# Side-chain replacements in a minibinder against an NTF2 domain-containing protein

The target is an NTF2 domain-containing protein.

Target sequence: MSAPSPVSESQYKDAEKWIEDFYHLMGTLDLPKFTSTYLKEDVLFHFTNLPPMKGRESLFSVFGLLGGVCTSITHKVTDLKVLSDRIMAASTVDYIFINGEQCSMNAFAILHKTPEEEQASQYFIYGDFTPCYQILGNLKAAAEAEESEART

Starting binder sequence: GLEQLKIVRAAERYLASGGRDRDAYARIIRFASRATERQFASVMFNVFFNKVRDNAENRRAFRRVLREAARRNPAARRVVRRLLELIDEADA

Predicted starting complex, target first:
């Protein structure tokens, strides 16, 4: 088994543009367009410690609700490494929620694709989503309170 | 905004009851009857991957919701077809 090799300067620049476009489209919160543009139909999605999930639809398990409760999700790439079979990106991610609360987190992504491929076959996301989950928890509590009041 | 979270919570209550919570069921169906394809997908795939895929009892209860959604709302039918395929794969 051989280790993945580095890429040429032009391949690195292509990957840099690819990941910038990837995060830009993700930030539009048009999840069907984002997933069909950059991910293979049978993509394997690895989100933190969760078991891997197959298919573009699996991205909805995380991002489906975020799109409904965030007004903005913005990635800034802070480090990038490109190999012959993958792109690895560190980023900061800023969230603005519909209730005006905001949070930031550091994230790391691995996208399995060769320079010749336009779509990734695997997508890994690593990061501490605790700040986002705390805000989401506040929104869930508000939703439960409204449901409880409606039933009285 | 909060509406989609309310539906996810209703789906969780419905599944936790083994499909017997009539109020939760009605809440989900009201949403499904009026949802766009995107709204429906966002909620239902979230519920599927987080609560349904790895639990046979939840797969049975979830099928009932999916069939009724497809009957009531043409915009849900493509998503329902895909979810039923995934459920069938998980049952095998």
């Amino acid at each position: 088994m051989s280790a993945p090799s580095p890429v040429s300067e032009s391949q690195y620049k292509d990957a840099e543009k690819w990941i910038e476009d990837f995060y830009h489209l993700m930030g539009t919160l048009d999840l069907p367009k984002f997933t069909s543009t950059y991910l293979k139909e049978d993509v394997l999605f690895h989100f933190t410690n969760l078991p891997p999930m197959k298919g573009r639809e699996s991205l909805f398990s995380v991002f489906g609700l975020l799109g409904g409760v965030c007004t903005s999700i913005t990635h800034k790439v802070t480090d990038l490494k490109v190999l012959s079979d993958r792109i690895m990106a560190a980023s900061t991610v800023d969230y603005i929620f519909i209730n005006g609360e905001q949070c930031s987190m550091n994230a790391f992504a691995i996208l399995h694709k060769t320079p010749e491929e336009e779509q990734a076959s695997q997508y890994f996301i690593y990061g501490d989503f605790t700040p986002c989950y705390q805000i989401l928890g506040n929104l869930k509590a508000a939703a439960e309170a409204e449901e409880s009041e409606a039933r009285t | 905004g909060l509406e989609q979270l309310k539906i996810v919570r209703a789906a969780e209550r419905y599944l936790a009851s083994g499909g017997r919570d009539r109020d939760a069921y009605a809440r989900i169906i009201r949403f499904a009857s009026r949802a766009t394809e995107r709204q429906f997908a966002s909620v239902m795939f979230n519920v599927f991957f987080n609560k349904v895929r790895d639990n046979a009892e939840n797969r049975r209860a979830f099928r009932r919701v999916l069939r009724e959604a497809a009957r009531r709302n043409p915009a849900a039918r493509r998503v329902v077809r895909r979810l039923l395929e995934l459920i069938d794969e998980a049952d095998a």

All structures and binding effects described here are predicted by computation, not measured in a laboratory.

## Arg13 to Lys, Phe45 to Ala and Arg82 to Tyr

The starting binder is the first template, meaning the best design so far. Its Phe45 (helix 3) rests against target Glu57 and Phe60, its Arg82 (helix 5) forms a salt bridge with that glutamate, and its Arg13 (helix 1) has no stable contact. The candidate carrying these replacements is predicted to underperform the template and is discarded. Its placement on the target is uncertain, but lost nonpolar surface and a lost charge pair are plausible causes.

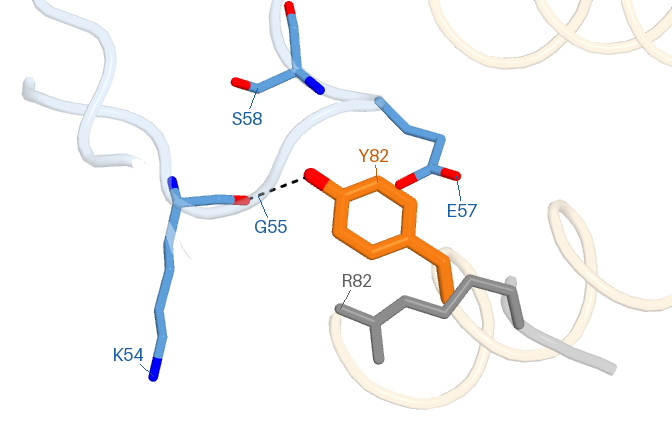
Arg82 to Tyr beside target Glu57 and Ser58, with the old side chain gray, the new one orange and target residues blue. In every panel, a dashed line is a polar contact in that particular model; only those that persist from model to model count as bonds in the text.

## Ala11 to Leu and Asn55 to Ser

Neither binder Ala11 (helix 1) nor Asn55 (a loop) steadily touches the target. In the model, this candidate probably binds better, and it becomes the template. The new residues make no stable contact either, so the contacts leave the gain unexplained.

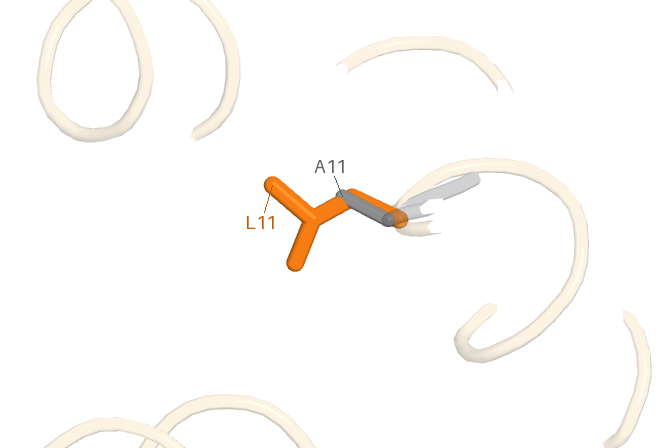
Ala11 to Leu, with no target residue near enough to draw.

## Leu5 to Lys

Binder Leu5, in helix 1, nestles among target Leu65, Val69, Leu139 and Lys140. With lysine here, interaction is expected to be strongly disfavoured, and the template stands. No reliable bound arrangement emerges. This largely hydrophobic patch probably cannot compensate for stripping water from a charged amine.

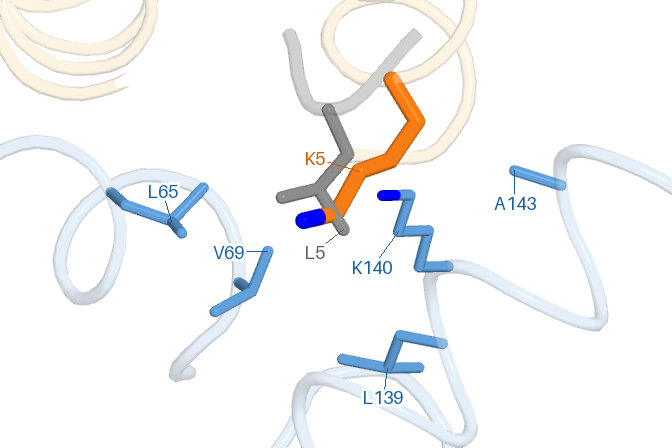
Leu5 to Lys among target Leu65, Val69, Leu139 and Lys140.

## Leu2 to Ile, Ala41 to Val and Phe49 to Leu

Binder Leu2, in the N-terminal loop, touches target Leu139 and Ala143. On helix 3, Ala41 meets target Phe60, and Phe49 spans target Met53, Glu57, Ser58 and Ser61. Modelling suggests that this candidate loses much affinity, so it is dropped. Val41 preserves its contact, but Ile2 keeps only target Ala143 and Leu49 only target Ser61, while hydrogen bonds from binder Asn46 and Asn50 disappear. Losing the broad aromatic ring may contribute, although its effect is not isolated.

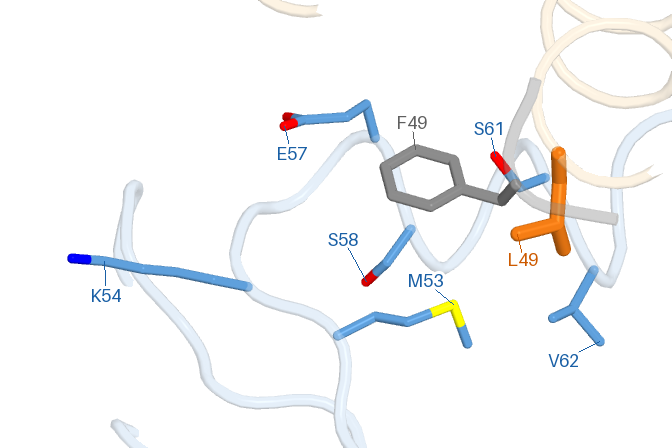
Phe49 to Leu beside target Met53, Glu57, Ser58 and Ser61.

## Leu5 to Lys, Lys6 to Arg and Ala41 to Gly

In the template, Leu5 occupies the hydrophobic patch, neighbouring Lys6 pairs with target Glu146, and Ala41 touches target Phe60. This candidate is predicted to bind far more weakly and is set aside. It cannot be placed with confidence. Lysine at position 5, already damaging alone, could account for the result.

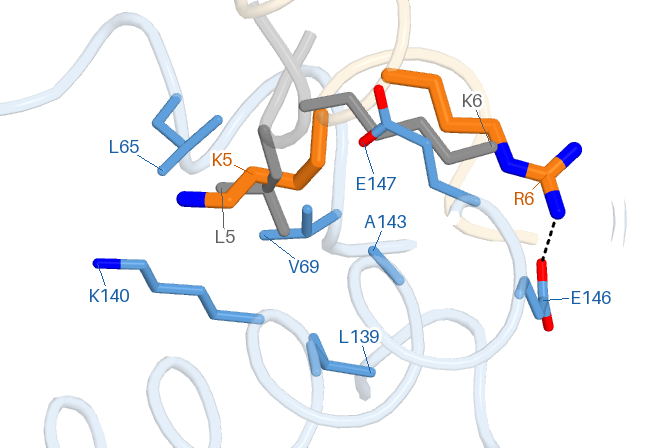
Leu5 to Lys and Lys6 to Arg near target Leu65, Leu139 and Glu146.

## Arg53 to Ala

From a binder loop, Arg53 hydrogen-bonds to the backbone of target Pro52. The alanine candidate probably binds worse, by prediction, so arginine stays. Ala53 has no steady partner, and binder Phe49 loses target Met53. Binder Arg38 also shifts from target Asp30 to Leu29. Arg53 may therefore help to seat the adjoining helix 3.

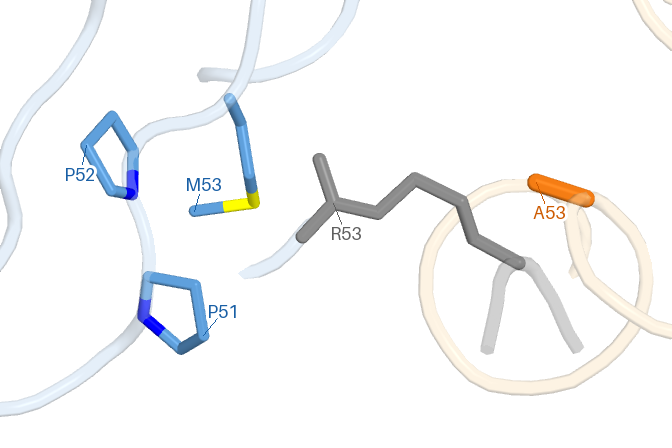
Arg53 to Ala beside target Pro51, Pro52 and Met53.

## Leu2 to Phe, Asn50 to Met and Arg53 to Leu

Binder Leu2 lies against target Leu139 and Ala143, while binder Asn50 (helix 3) and Arg53 hydrogen-bond to the target backbone at Ser61 and Pro52, respectively. Under these replacements, interaction is computed to be heavily disfavoured, and the template is kept. Phe2 additionally reaches target Ala142 and Glu146, but both hydrogen bonds vanish, as does one from binder Asn46. The extra nonpolar contact apparently cannot make up for them.

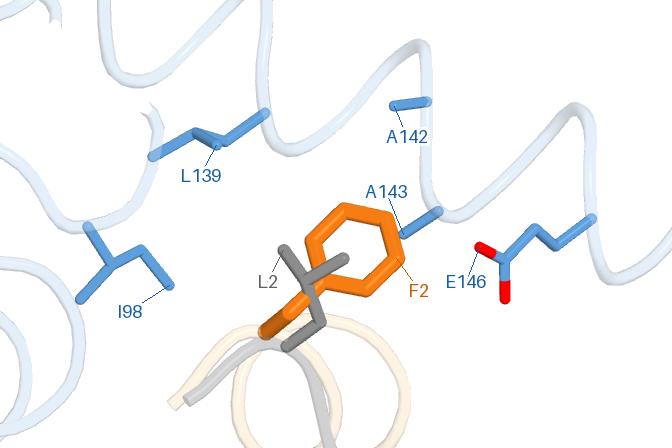
Leu2 to Phe near target Leu139, Ala142, Ala143 and Glu146.

## Gln4 to Gly, Asn46 to Phe and Phe49 to Tyr

Binder Gln4 (helix 1) grazes target Gly64 and Leu65. On helix 3, Asn46 bonds to the target backbone at Phe60 and Ser61, and Phe49 covers the surface around target Met53. Modelling suggests that affinity is roughly retained, and the template does not change. Tyr49 keeps the same partners as phenylalanine, consistent with a preference for a ring. Phe46 leans on target Ser61 and Leu65, perhaps offsetting the lost hydrogen bonds.

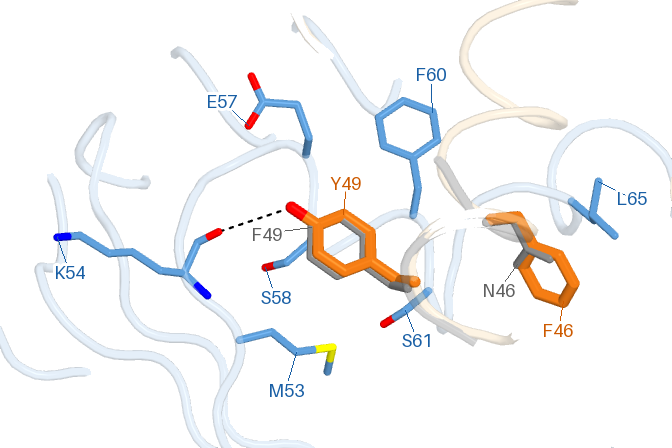
Phe49 to Tyr and Asn46 to Phe beside target Met53, Ser61 and Leu65.

## Phe45 to Leu

Binder Phe45, on helix 3, contacts target Glu57 and Phe60. The leucine candidate is predicted to outperform the template and takes its place. Leu45 touches the same residues, so no new partner explains the gain. A smaller, flexible hydrophobic side chain may simply fit better, while still offering surface that alanine lacks.

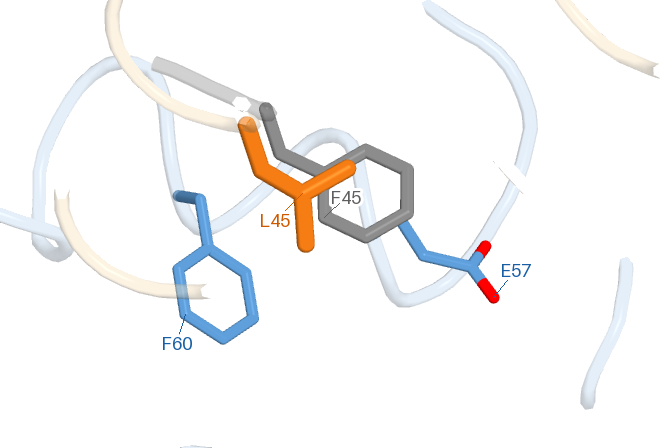
Phe45 to Leu against target Glu57 and Phe60.

## Arg38 to Glu and Ser42 to Asp

On binder helix 3, Arg38 only brushes target Asp30, and Ser42 skims target Phe60, Gly64 and Leu65. In the model, this candidate probably binds about equally, and it is not adopted. Glu38 has no stable contact and Asp42 remains marginal, which may be why the added negative charge is tolerated.

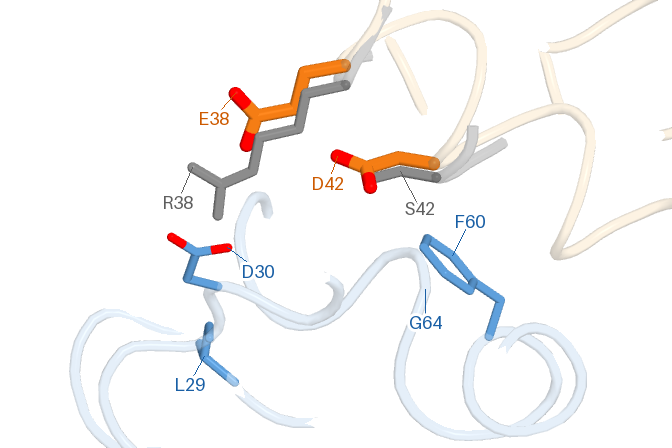
Ser42 to Asp and Arg38 to Glu near target Asp30, Phe60 and Gly64.

## Arg9 to Leu, Phe31 to Arg and Ser42 to Asn

Binder Arg9 (helix 1) forms a salt bridge with target Glu144. Binder Phe31 (helix 2) has no steady partner, and Ser42 makes only glancing contact. With these replacements, interaction is expected to be strongly favoured, and all three enter the template.

Leu9 lies against target Lys140, Ala143 and Glu144, Arg31 pairs with target Glu147, and Asn42 settles onto target Gly64. Binder Glu12 also gains a salt bridge to target Lys140. Broader nonpolar contact bordered by complementary charges is a likely explanation, though no single replacement can be credited.

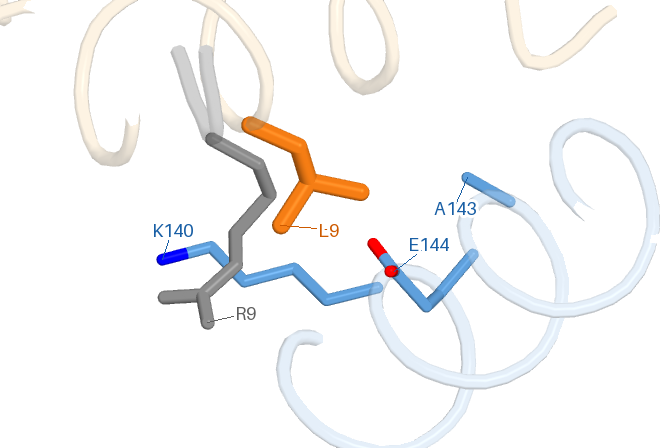
Arg9 to Leu beside target Lys140, Ala143 and Glu144.

## Asn46 to Val and Asn50 to Ser

Both binder asparagines hydrogen-bond to the backbone of target Ser61, and Asn46 also to that of target Phe60. Modelling suggests a large loss of affinity, so both are retained. Val46 touches target Gly64 and Leu65, but its side chain cannot hydrogen-bond, and Ser50 has no stable contact. Since an earlier candidate tolerates Phe46, the cause may be the shortened residue 50, valine's poor suitability for helices, or losing both amides together.

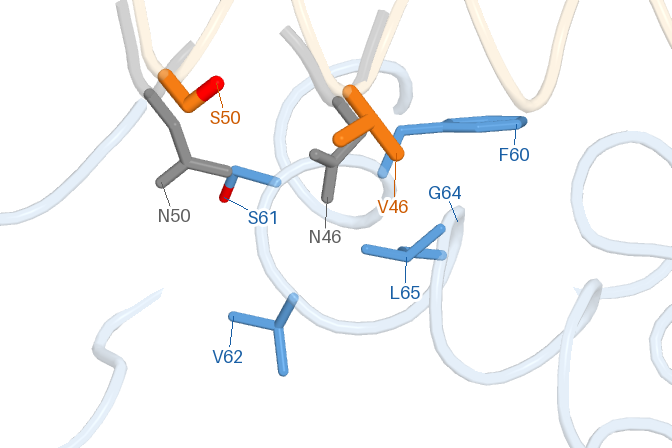
Asn46 to Val and Asn50 to Ser near target Phe60, Ser61 and Leu65.

## Glu12 to Phe and Phe49 to Arg

Binder Glu12 (helix 1) pairs with target Lys140, and binder Phe49 covers target Met53, Glu57, Ser58 and Ser61. This candidate is predicted to fall far short of the template and is discarded. Phe12 finds no steady partner, and Arg49 loses target Met53, as Leu49 does. Both the broken salt bridge and the missing ring at position 49 may matter.

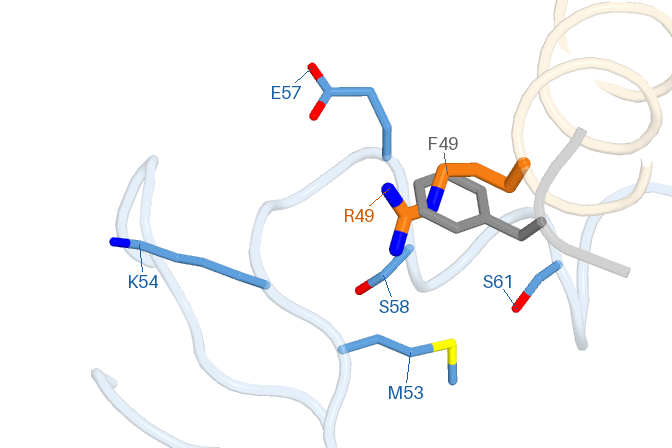
Phe49 to Arg beside target Met53, Glu57, Ser58 and Ser61.

## Leu2 to Arg and Asn42 to Gly

In the current template, Leu2 touches target Ala142 and Ala143, and Asn42 touches target Gly64. Computed binding is probably about equal, and the template stays. Arg2 forms a salt bridge with target Glu146, Gly42 makes only faint contact, and binder Gly1 gains a backbone hydrogen bond to target Gly68. Gains and losses may cancel, or neither position may contribute much.

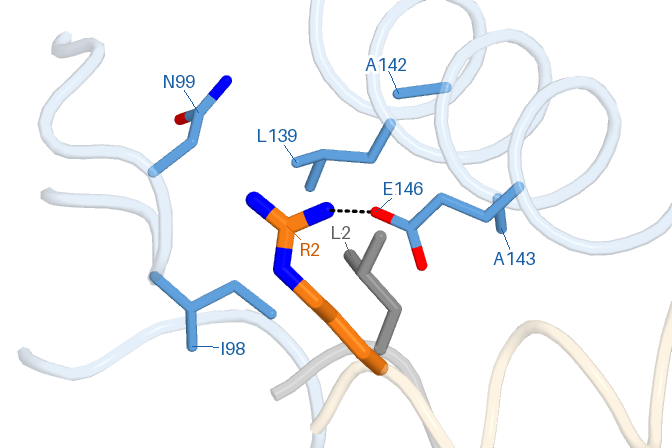
Leu2 to Arg near target Ala142, Ala143 and Glu146.

## Lys6 to Tyr, Arg13 to Trp and Leu86 to His

Binder Lys6 pairs with target Glu146 and Glu147, binder Arg13 sits near the like-charged target Arg151, and binder Leu86 (helix 5) has no stable contact. Interaction is expected to be essentially unaffected, and the replacements are not kept. Tyr6 hydrogen-bonds to target Glu146, Trp13 lies on target Glu147 and Arg151, and His86 bonds to target Glu57. These additions perhaps only balance the lost salt bridges and the loosening of binder Leu2.

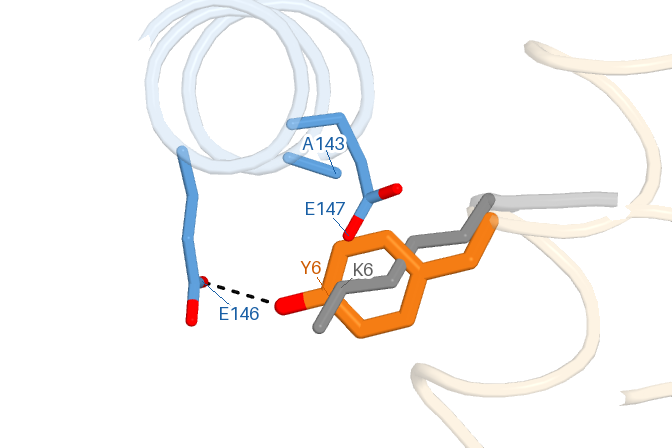
Lys6 to Tyr beside target Ala143, Glu146 and Glu147.

## The resulting design and the target's preferences

The best design combines Arg9 to Leu, Ala11 to Leu, Phe31 to Arg, Ser42 to Asn, Phe45 to Leu and Asn55 to Ser. It is predicted to bind far better than the starting binder, with a confidently modelled interface.

Final sequence: GLEQLKIVLALERYLASGGRDRDAYARIIRRASRATERQFANVMLNVFFNKVRDSAENRRAFRRVLREAARRNPAARRVVRRLLELIDEADA

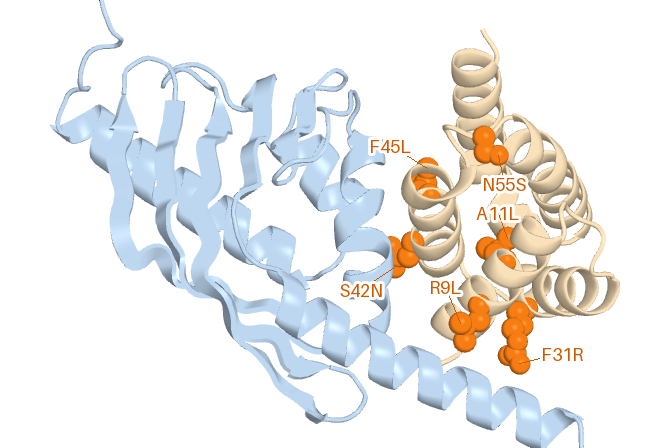
The final complex, with the target pale blue, the binder pale orange and side chains that differ from the start as orange spheres.

The predictions favour an interface carried mainly by binder helices 1 and 3. On helix 1, hydrophobic Leu5, supported by Val8 and Leu9, covers the target surface running from Leu65 and Val69 to Leu139 and Ala143. Complementary charges surround it: binder Lys6, Arg27 and Arg31 face the target's acidic Glu146 and Glu147 region, and binder Glu12 faces target Lys140.

On helix 3, the predictions favour leucine at position 45, an aromatic ring at 49, and asparagines at 46 and 50 that bond to the target backbone, although 46 appears open to alternatives. Arginine is preferred at loop position 53, even though its hydrogen bond is not seen in the final model. Binder positions 2, 38 and 42 seem more permissive.

The clearest thing to avoid is lysine at position 5. Candidates that remove the ring at 49 or the amide at 50 are also consistently predicted to bind far worse, though that evidence comes only from combined replacements.